# Side-chain replacements in a nanobody against a bacterial YcfA family protein

Target, the YcfA family protein: MIGYKMTAKEIEKILKADGWYFVTAKGSHNQYKHTVKSGKVTVPNHKGDIPIGTVKAILKQAGLK

Starting nanobody: QVQLQESGGGLVQAGDSLRLSCTTSGSFIRIFLSGWFRQAPGEEREFGASINSGGERNYADSVKGRFTISRDNAKNTVYLQMNSLKAEDTAVYYCAALIVSELDDNNIRFYWGQGTQVTVSS

Here is the predicted structure of the unmutated complex.
């Protein structure tokens, strides 16, 4: 699908806008937490587009769905 | 197609207020997060304020207490009330929204408006 591109940088902007903050990197992934929401969000830290299935999983972890 | 259109920018003096609006057009969409970013010349686009579908608001430290984000869901419009403006607030202000198509849940995008200039003179 043309136009369904989302990078790790764009996902980071979304997460920061929703109040998530970077905590640490574990291997090839960055971890984020929220001051009010429980749990954590894990984002791949590689360049390029993130597969849509992974984007959906990240947004679900963040409660943004 | 989905479009975000900002309005309300302009030239004001330090201490003044402005209210920005961002209307999202498009059919069969759900908006999960809306927000405002800003970009001063030669700078990276930085986060300002956001509101999610549950009504939770978030602000950058630099604007907390002076800016207020709000939303009118019937009009698909978000507002940024900017009070006690400072020269440092001079920037192009972009609205952004995380939008999912009701017709194709693989159509998830972070959309940007074209920007509206806010200039605060001392």
């Amino acid at each position: 699908m043309i136009g369904y591109k989302m990078t790790a940088k764009e996902i980071e902007k979304i997460l920061k806008a929703d109040g998530w903050y970077f905590v640490t990197a574990k291997g090839s992934h960055n971890q984020y937490k929220h001051t009010v929401k429980s749990g954590k969000v894990t984002v791949p830290n590689h360049k390029g587009d993130i597969p849509i299935g992974t984007v959906k999983a990240i947004l679900k972890q963040a409660g943004l769905k | 197609q989905v479009q975000l259109q900002e309005s309300g920018g302009g030239l004001v003096q330090a201490g003044d207020s402005l209210r920005l609006s961002c209307t999202t057009s498009g059919s069969f969409i759900r908006i999960f997060l809306s927000g405002w970013f800003r970009q001063a010349p030669g700078e990276e686009r930085e986060f300002g304020a956001s509101i999610n579908s549950g009504g939770e608001r978030n602000y950058a430290d630099s604007v907390k207490g002076r800016f207020t984000i709000s939303r009118d869901n019937a009009k698909n419009t978000v507002y940024l009330q900017m009070n006690s403006l400072k020269a440092e607030d001079t920037a192009v202000y972009y609205c952004a929204a995380l939008i999912v198509s009701e017709l194709d849940d693989n159509n998830i995008r972070f959309y940007w408006g074209q920007g509206t200039q806010v200039t605060v003179s001392s």

The site spans the target's helical Lys13, Ile14, Lys16, Ala17, Asp18, Ile52, Lys56 and Leu59, plus loop residues including Tyr4, Lys37, Leu64 and Lys65. Numbering is sequential along each chain, not by an antibody scheme.

All structures and outcomes here are computed, not measured, and real binding may differ. Each variant is compared with the parent, the best design so far, and its replacements carry forward only if it becomes the parent.

## Asn106Arg

What does arginine do at this CDR3 position?

Prediction: Computed binding goes down. Asn106 touches target Ile52 and hydrogen-bonds to Lys56, whereas arginine only grazes Tyr4 and Ile52. A positive side chain probably makes a poor partner for lysine.

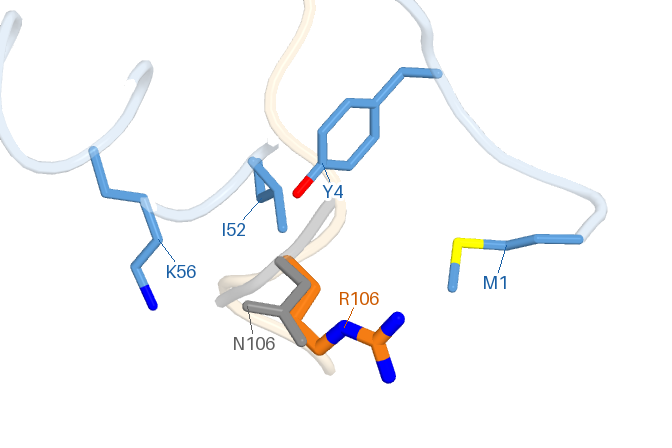
Asn106Arg near Tyr4, Ile52 and Lys56, with the old side chain gray, the new one orange and target residues blue. In every panel, a dashed line is a polar contact in that particular model; a bond that most other predictions lack is treated as absent in the text.

## Phe32Tyr/Leu33Gly

How do these neighboring CDR1 replacements fare?

Prediction: The variant is predicted to bind much more weakly, with no reliable pose. Phe32 lies against target Leu64 and Lys65, and Leu33 covers Ile14, Ala17 and Asp18. Glycine cannot supply that cover, though tyrosine may share the blame.

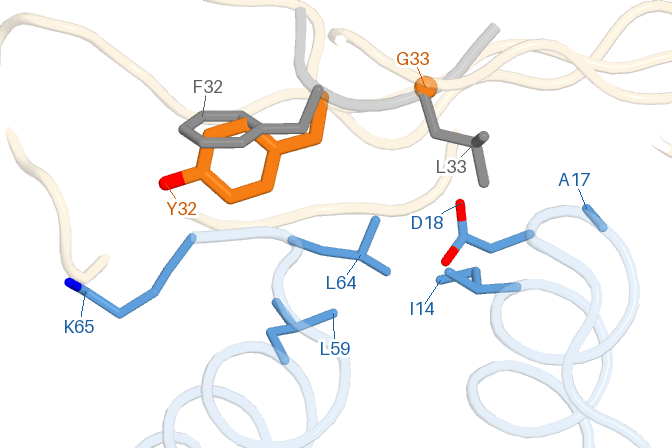
Phe32Tyr/Leu33Gly with target Ile14, Ala17, Asp18, Leu64 and Lys65.

## Leu33Asn/Asn106Asp

What follows from asparagine in CDR1 and aspartate in CDR3?

Prediction: Computed binding falls steeply, and the placement becomes uncertain. Aspartate could in principle pair with target Lys56, so suspicion falls on the polar asparagine replacing leucine beside Ile14.

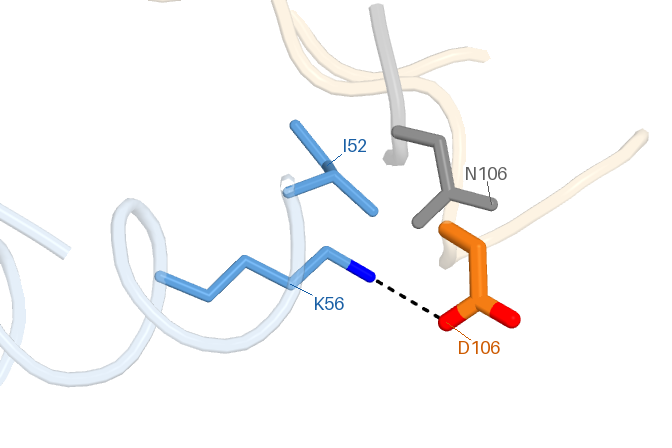
Asn106Asp with target Ile52 and Lys56.

## Ser50Tyr

What happens when this CDR2 serine becomes aromatic?

Prediction: Much weaker binding is expected, and no credible pose emerges. Ser50 touches target Ala17 and hydrogen-bonds to its backbone. So close an approach probably leaves no room for a ring.

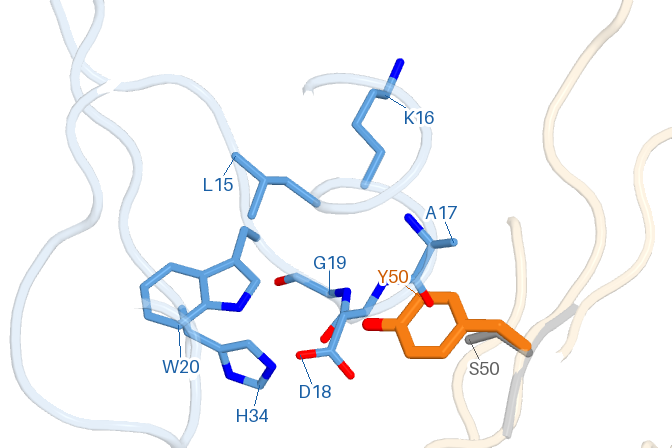
Ser50Tyr laid onto the parent's pose, near target Lys16, Ala17 and Asp18.

## Asp105Ser/Ile108Thr

How does CDR3 respond to two hydroxyl side chains?

Prediction: Computed binding drops sharply, leaving the pose unresolved. Serine gives up the charge behind Asp105's salt bridge to target Lys56. Threonine offers less hydrocarbon than Ile108 to Ile52, Lys56 and Leu59. Either loss could matter.

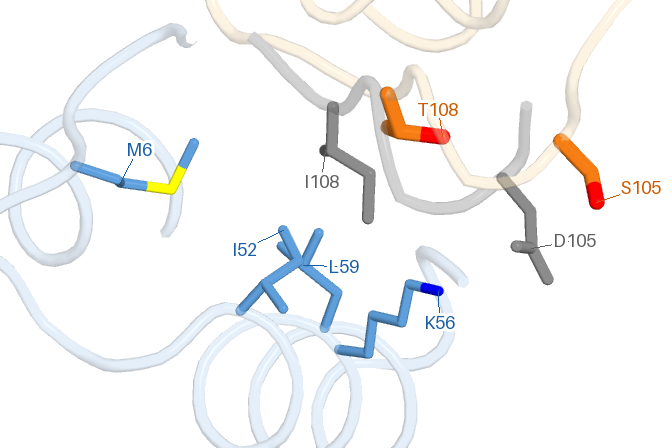
Asp105Ser/Ile108Thr with target Ile52, Lys56 and Leu59.

## Asp105Glu/Phe110Trp

What comes of enlarging two CDR3 side chains?

Prediction: This variant is predicted to bind more tightly and becomes the parent. Glu105 keeps the salt bridge to target Lys56 and adds packing against it, plausibly through its extra methylene. Trp110 meets Ile14, as phenylalanine did. Binder Glu56 gains a salt bridge to Lys37, while framework Phe37 and Trp112 leave Lys13. Neither replacement can be credited alone.

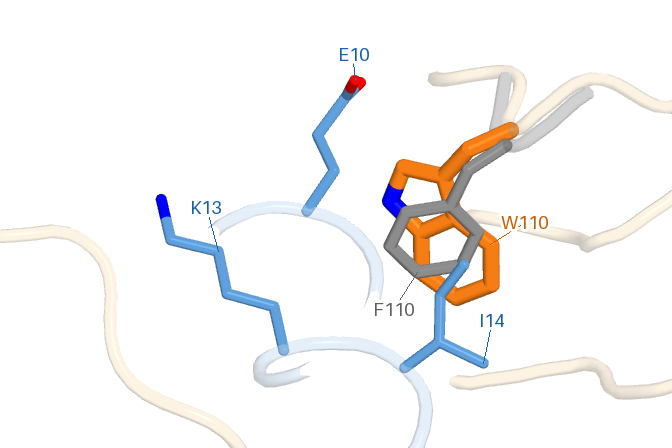
Phe110Trp with target Glu10, Lys13 and Ile14.

## Asn52Lys/Asn106Tyr

What if asparagines in CDR2 and CDR3 are exchanged?

Prediction: Computed binding is far weaker. Lys52 turns a hydrogen bond to target Asp18 into a salt bridge, but sits near the like-charged Lys37. Tyr106 touches Lys56 without the former hydrogen bond or Ile52 contact. Binder Leu33 also trades Ile14 and Asp18 for Ala17, suggesting a disturbed fit.

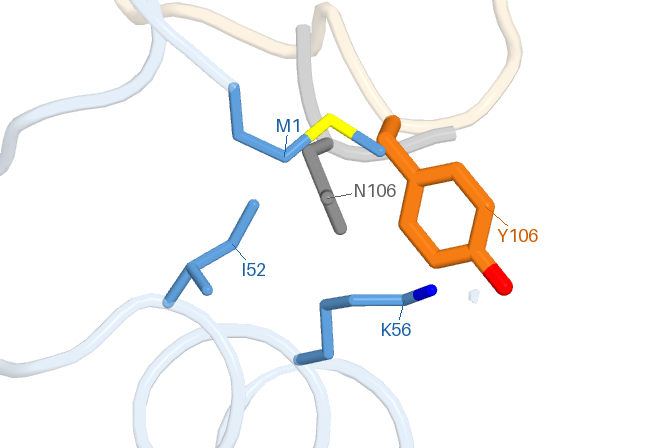
Asn106Tyr with target Ile52 and Lys56.

## Ser53Gly/Asn106Phe

How does glycine in CDR2 combine with phenylalanine in CDR3?

Prediction: Binding is expected to weaken. Position 53 loses only a faint contact with target Leu64. Phe106 still meets Ile52 but cannot hydrogen-bond to Lys56, and binder Glu105 stops packing against that lysine, probably the costlier losses.

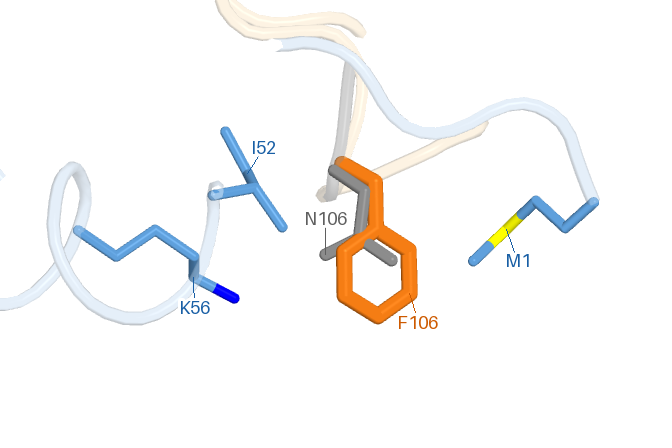
Asn106Phe with target Ile52 and Lys56.

## Asn52Ser/Asn58Gln

What is the effect of resizing two polar CDR2 residues?

Prediction: Computed binding plunges, with no dependable pose. Asn52 hydrogen-bonds to target Asp18, and Asn58 to the backbone of Lys16 and Ala17. Such bonds need precise distances, which a shorter or longer side chain may miss.

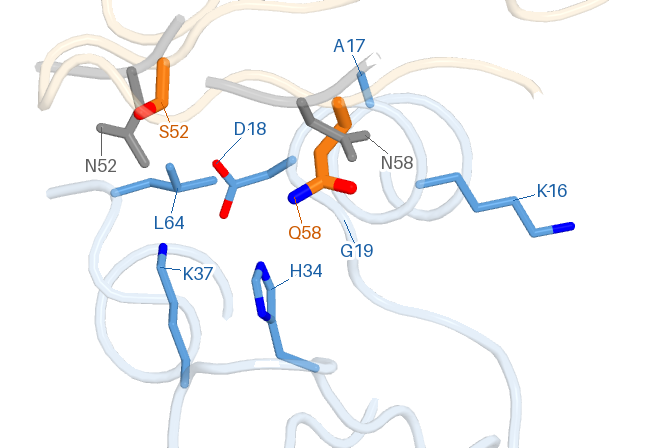
Asn52Ser/Asn58Gln with target Lys16, Ala17 and Asp18.

## Glu105Asn/Ile108Ala

What results from shortening these CDR3 residues?

Prediction: The variant is predicted to bind far more weakly and cannot be placed with confidence. Asparagine cannot form Glu105's salt bridge to target Lys56, and alanine is probably too small to span Ile52 and Leu59.

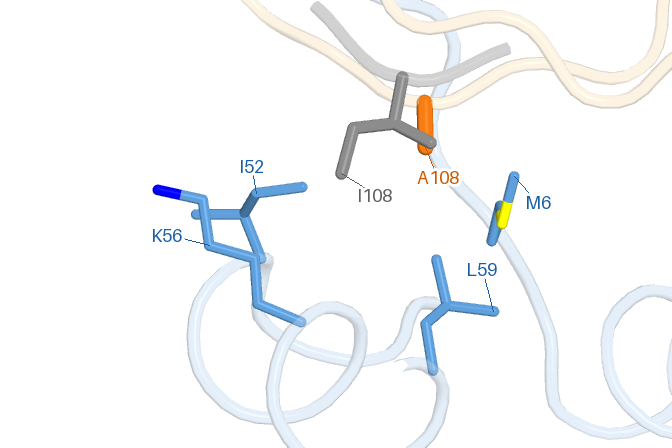
Ile108Ala laid onto the parent's pose, near target Ile52, Lys56 and Leu59.

## Leu33Arg/Ile108Met

How do longer side chains fare in CDR1 and CDR3?

Prediction: Computed binding goes down heavily, and the pose is uncertain. Arginine brings charge where leucine meets target Ile14 and Asp18. Methionine stays hydrophobic but lacks the branched shape that isoleucine presents to Ile52 and Leu59. Their effects cannot be separated.

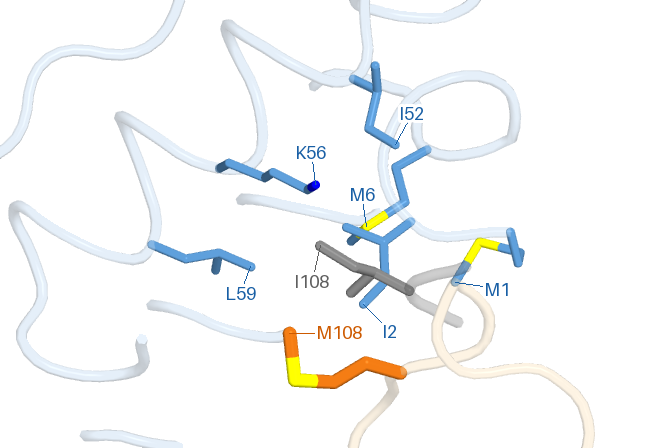
Ile108Met with target Ile52, Lys56 and Leu59.

## Asn58Arg/Arg109Val

What if CDR2 gains an arginine and CDR3 loses one?

Prediction: Much weaker binding is computed. Arg58 abandons the backbone of target Lys16 and Ala17, hydrogen-bonding instead to His34 and the Asp18 backbone. Val109 keeps Gly3 but loses Tyr4. The nanobody shifts, breaking binder Asn52's bond to Asp18 and Glu56's to Lys37, and its new contacts apparently do not compensate.

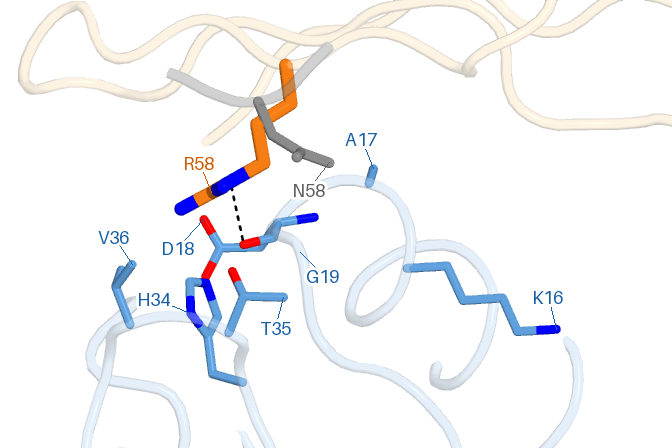
Asn58Arg with target Lys16, Ala17, Asp18 and His34.

## Glu105Ser/Arg109Ser

What do two serines do in CDR3?

Prediction: Computed binding falls a long way. Ser105 offers target Lys56 a hydrogen bond in place of a salt bridge and packing, while Ser109 retains Gly3 but not Tyr4. Both seem too short to do their predecessors' work.

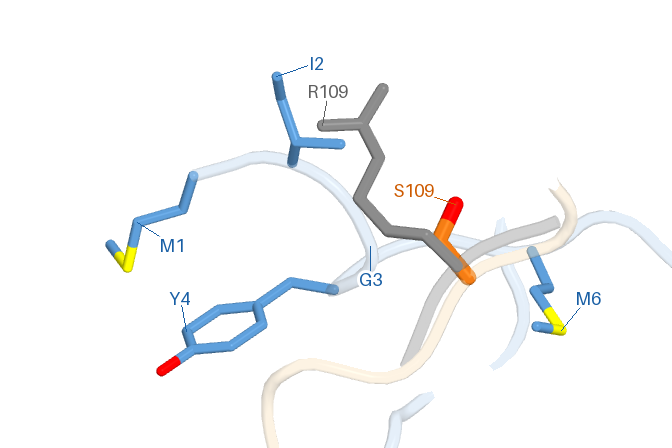
Arg109Ser with target Gly3 and Tyr4.

## Phe32Arg

How does a positive charge fare at this CDR1 position?

Prediction: Computed binding goes up, making this the parent. Arg32 preserves the contacts with target Leu64 and Lys65 and adds a hydrogen bond to the Lys65 backbone, which may help. Binder Leu98 gains Leu64, although Leu33 loses Ile14.

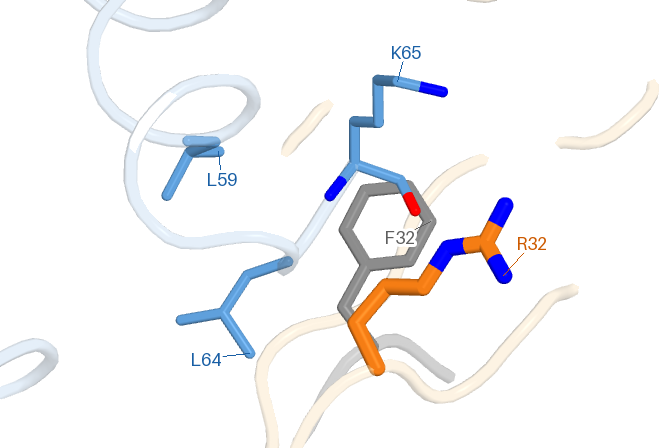
Phe32Arg with target Leu59, Leu64 and Lys65.

## Val100Asp

What does an acid do at this CDR3 position?

Prediction: Computed binding is essentially unchanged, so the parent stays. Neither valine nor aspartate contacts the target consistently, which probably explains the tolerance despite small rearrangements around its Leu64 and Lys65.

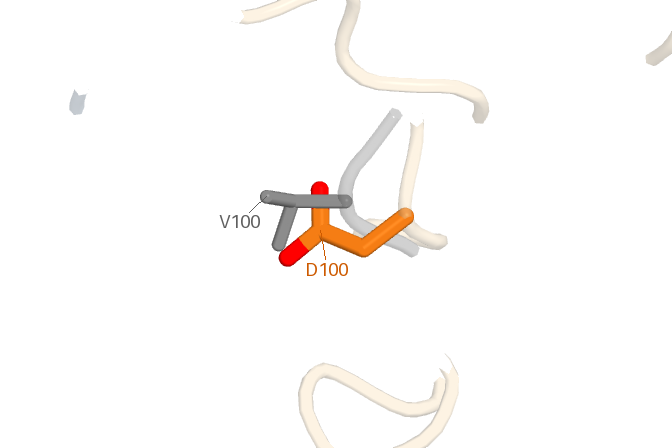
Val100Asp, with no target residue close enough to be drawn.

## Asn52Tyr/Arg109Phe

What follows from adding rings to CDR2 and CDR3?

Prediction: The variant is predicted to bind much more weakly. Tyr52 gives up the hydrogen bond to target Asp18 and reaches Leu64 and the Gly63 backbone, possibly displacing binder Arg32, which loses Leu64 and Lys65. Phe109 adds Tyr4 to the existing Gly3 contact.

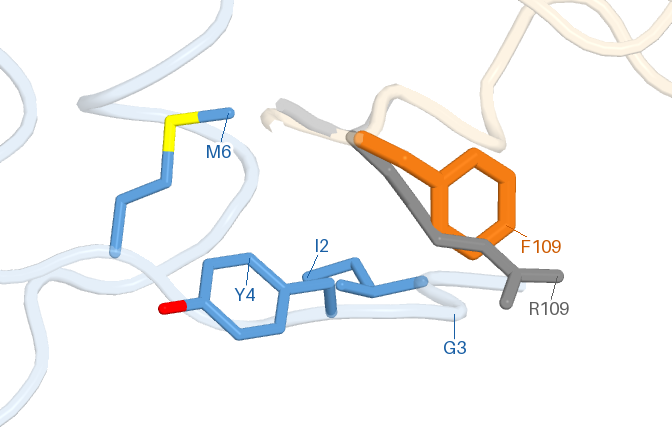
Arg109Phe with target Gly3 and Tyr4.

## Arg32Leu/Tyr111Lys

How does leucine in CDR1 combine with lysine in CDR3?

Prediction: Tighter binding is expected, and this becomes the parent. Leu32 loses arginine's backbone bond and only brushes target Leu59, Leu64 and Lys65. Position 111 has no lasting contact before or after. Binder Leu33 regains Ile14 and Ile108 reaches Lys65, but Leu98 loses Leu64 and Arg30 nears the like-charged Lys65. These contacts do not clearly explain the gain.

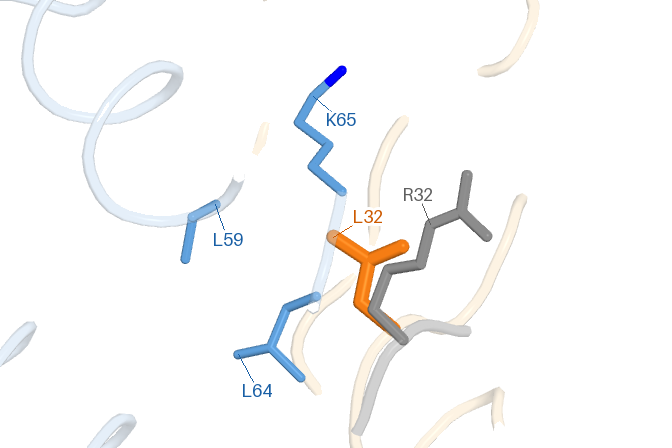
Arg32Leu with target Leu59, Leu64 and Lys65.

## The resulting design

The best design carries Phe32Leu/Asp105Glu/Phe110Trp/Tyr111Lys. It is predicted to bind much more tightly than the starting nanobody, with a confidently modelled interface.

Its sequence: QVQLQESGGGLVQAGDSLRLSCTTSGSFIRILLSGWFRQAPGEEREFGASINSGGERNYADSVKGRFTISRDNAKNTVYLQMNSLKAEDTAVYYCAALIVSELDENNIRWKWGQGTQVTVSS

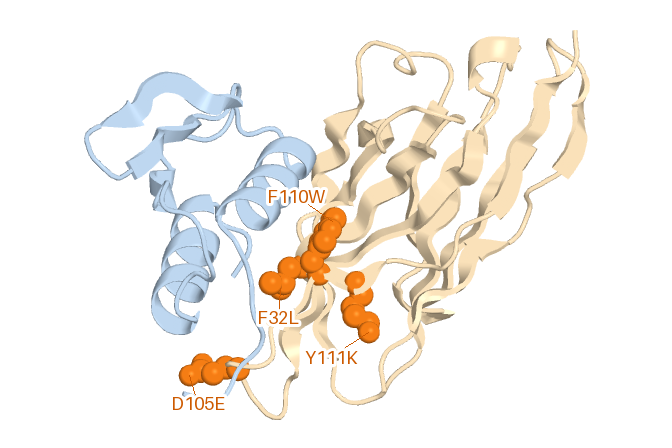
The whole complex, target pale blue and binder pale orange, with side chains that differ from the start as orange spheres.

## What this target wants

The predictions favor hydrophobic cover for the target's helices: binder Leu33, Leu98 and Trp110 at Ile14, and Ile108 across Ile52 and Leu59, with framework Phe37, Phe47 and Trp112 at Lys13 and Ala17. Target Lys56 is best served by an acid at binder position 105, glutamate in the best design, alongside Asn106. Around target Lys16 to Asp18, the compact hydrogen-bonding Ser50, Asn52 and Asn58 are preferred, and Arg109 is worth keeping near Tyr4. Binder positions 32 and 100 allow more freedom.

The predictions argue against bulk at binder positions 50, 52, 58 and 106, a neutral residue at 105, and shrinking or adding polarity at 33 or 108. Most of these warnings come from paired replacements; only Ser50Tyr and Asn106Arg show their cost alone.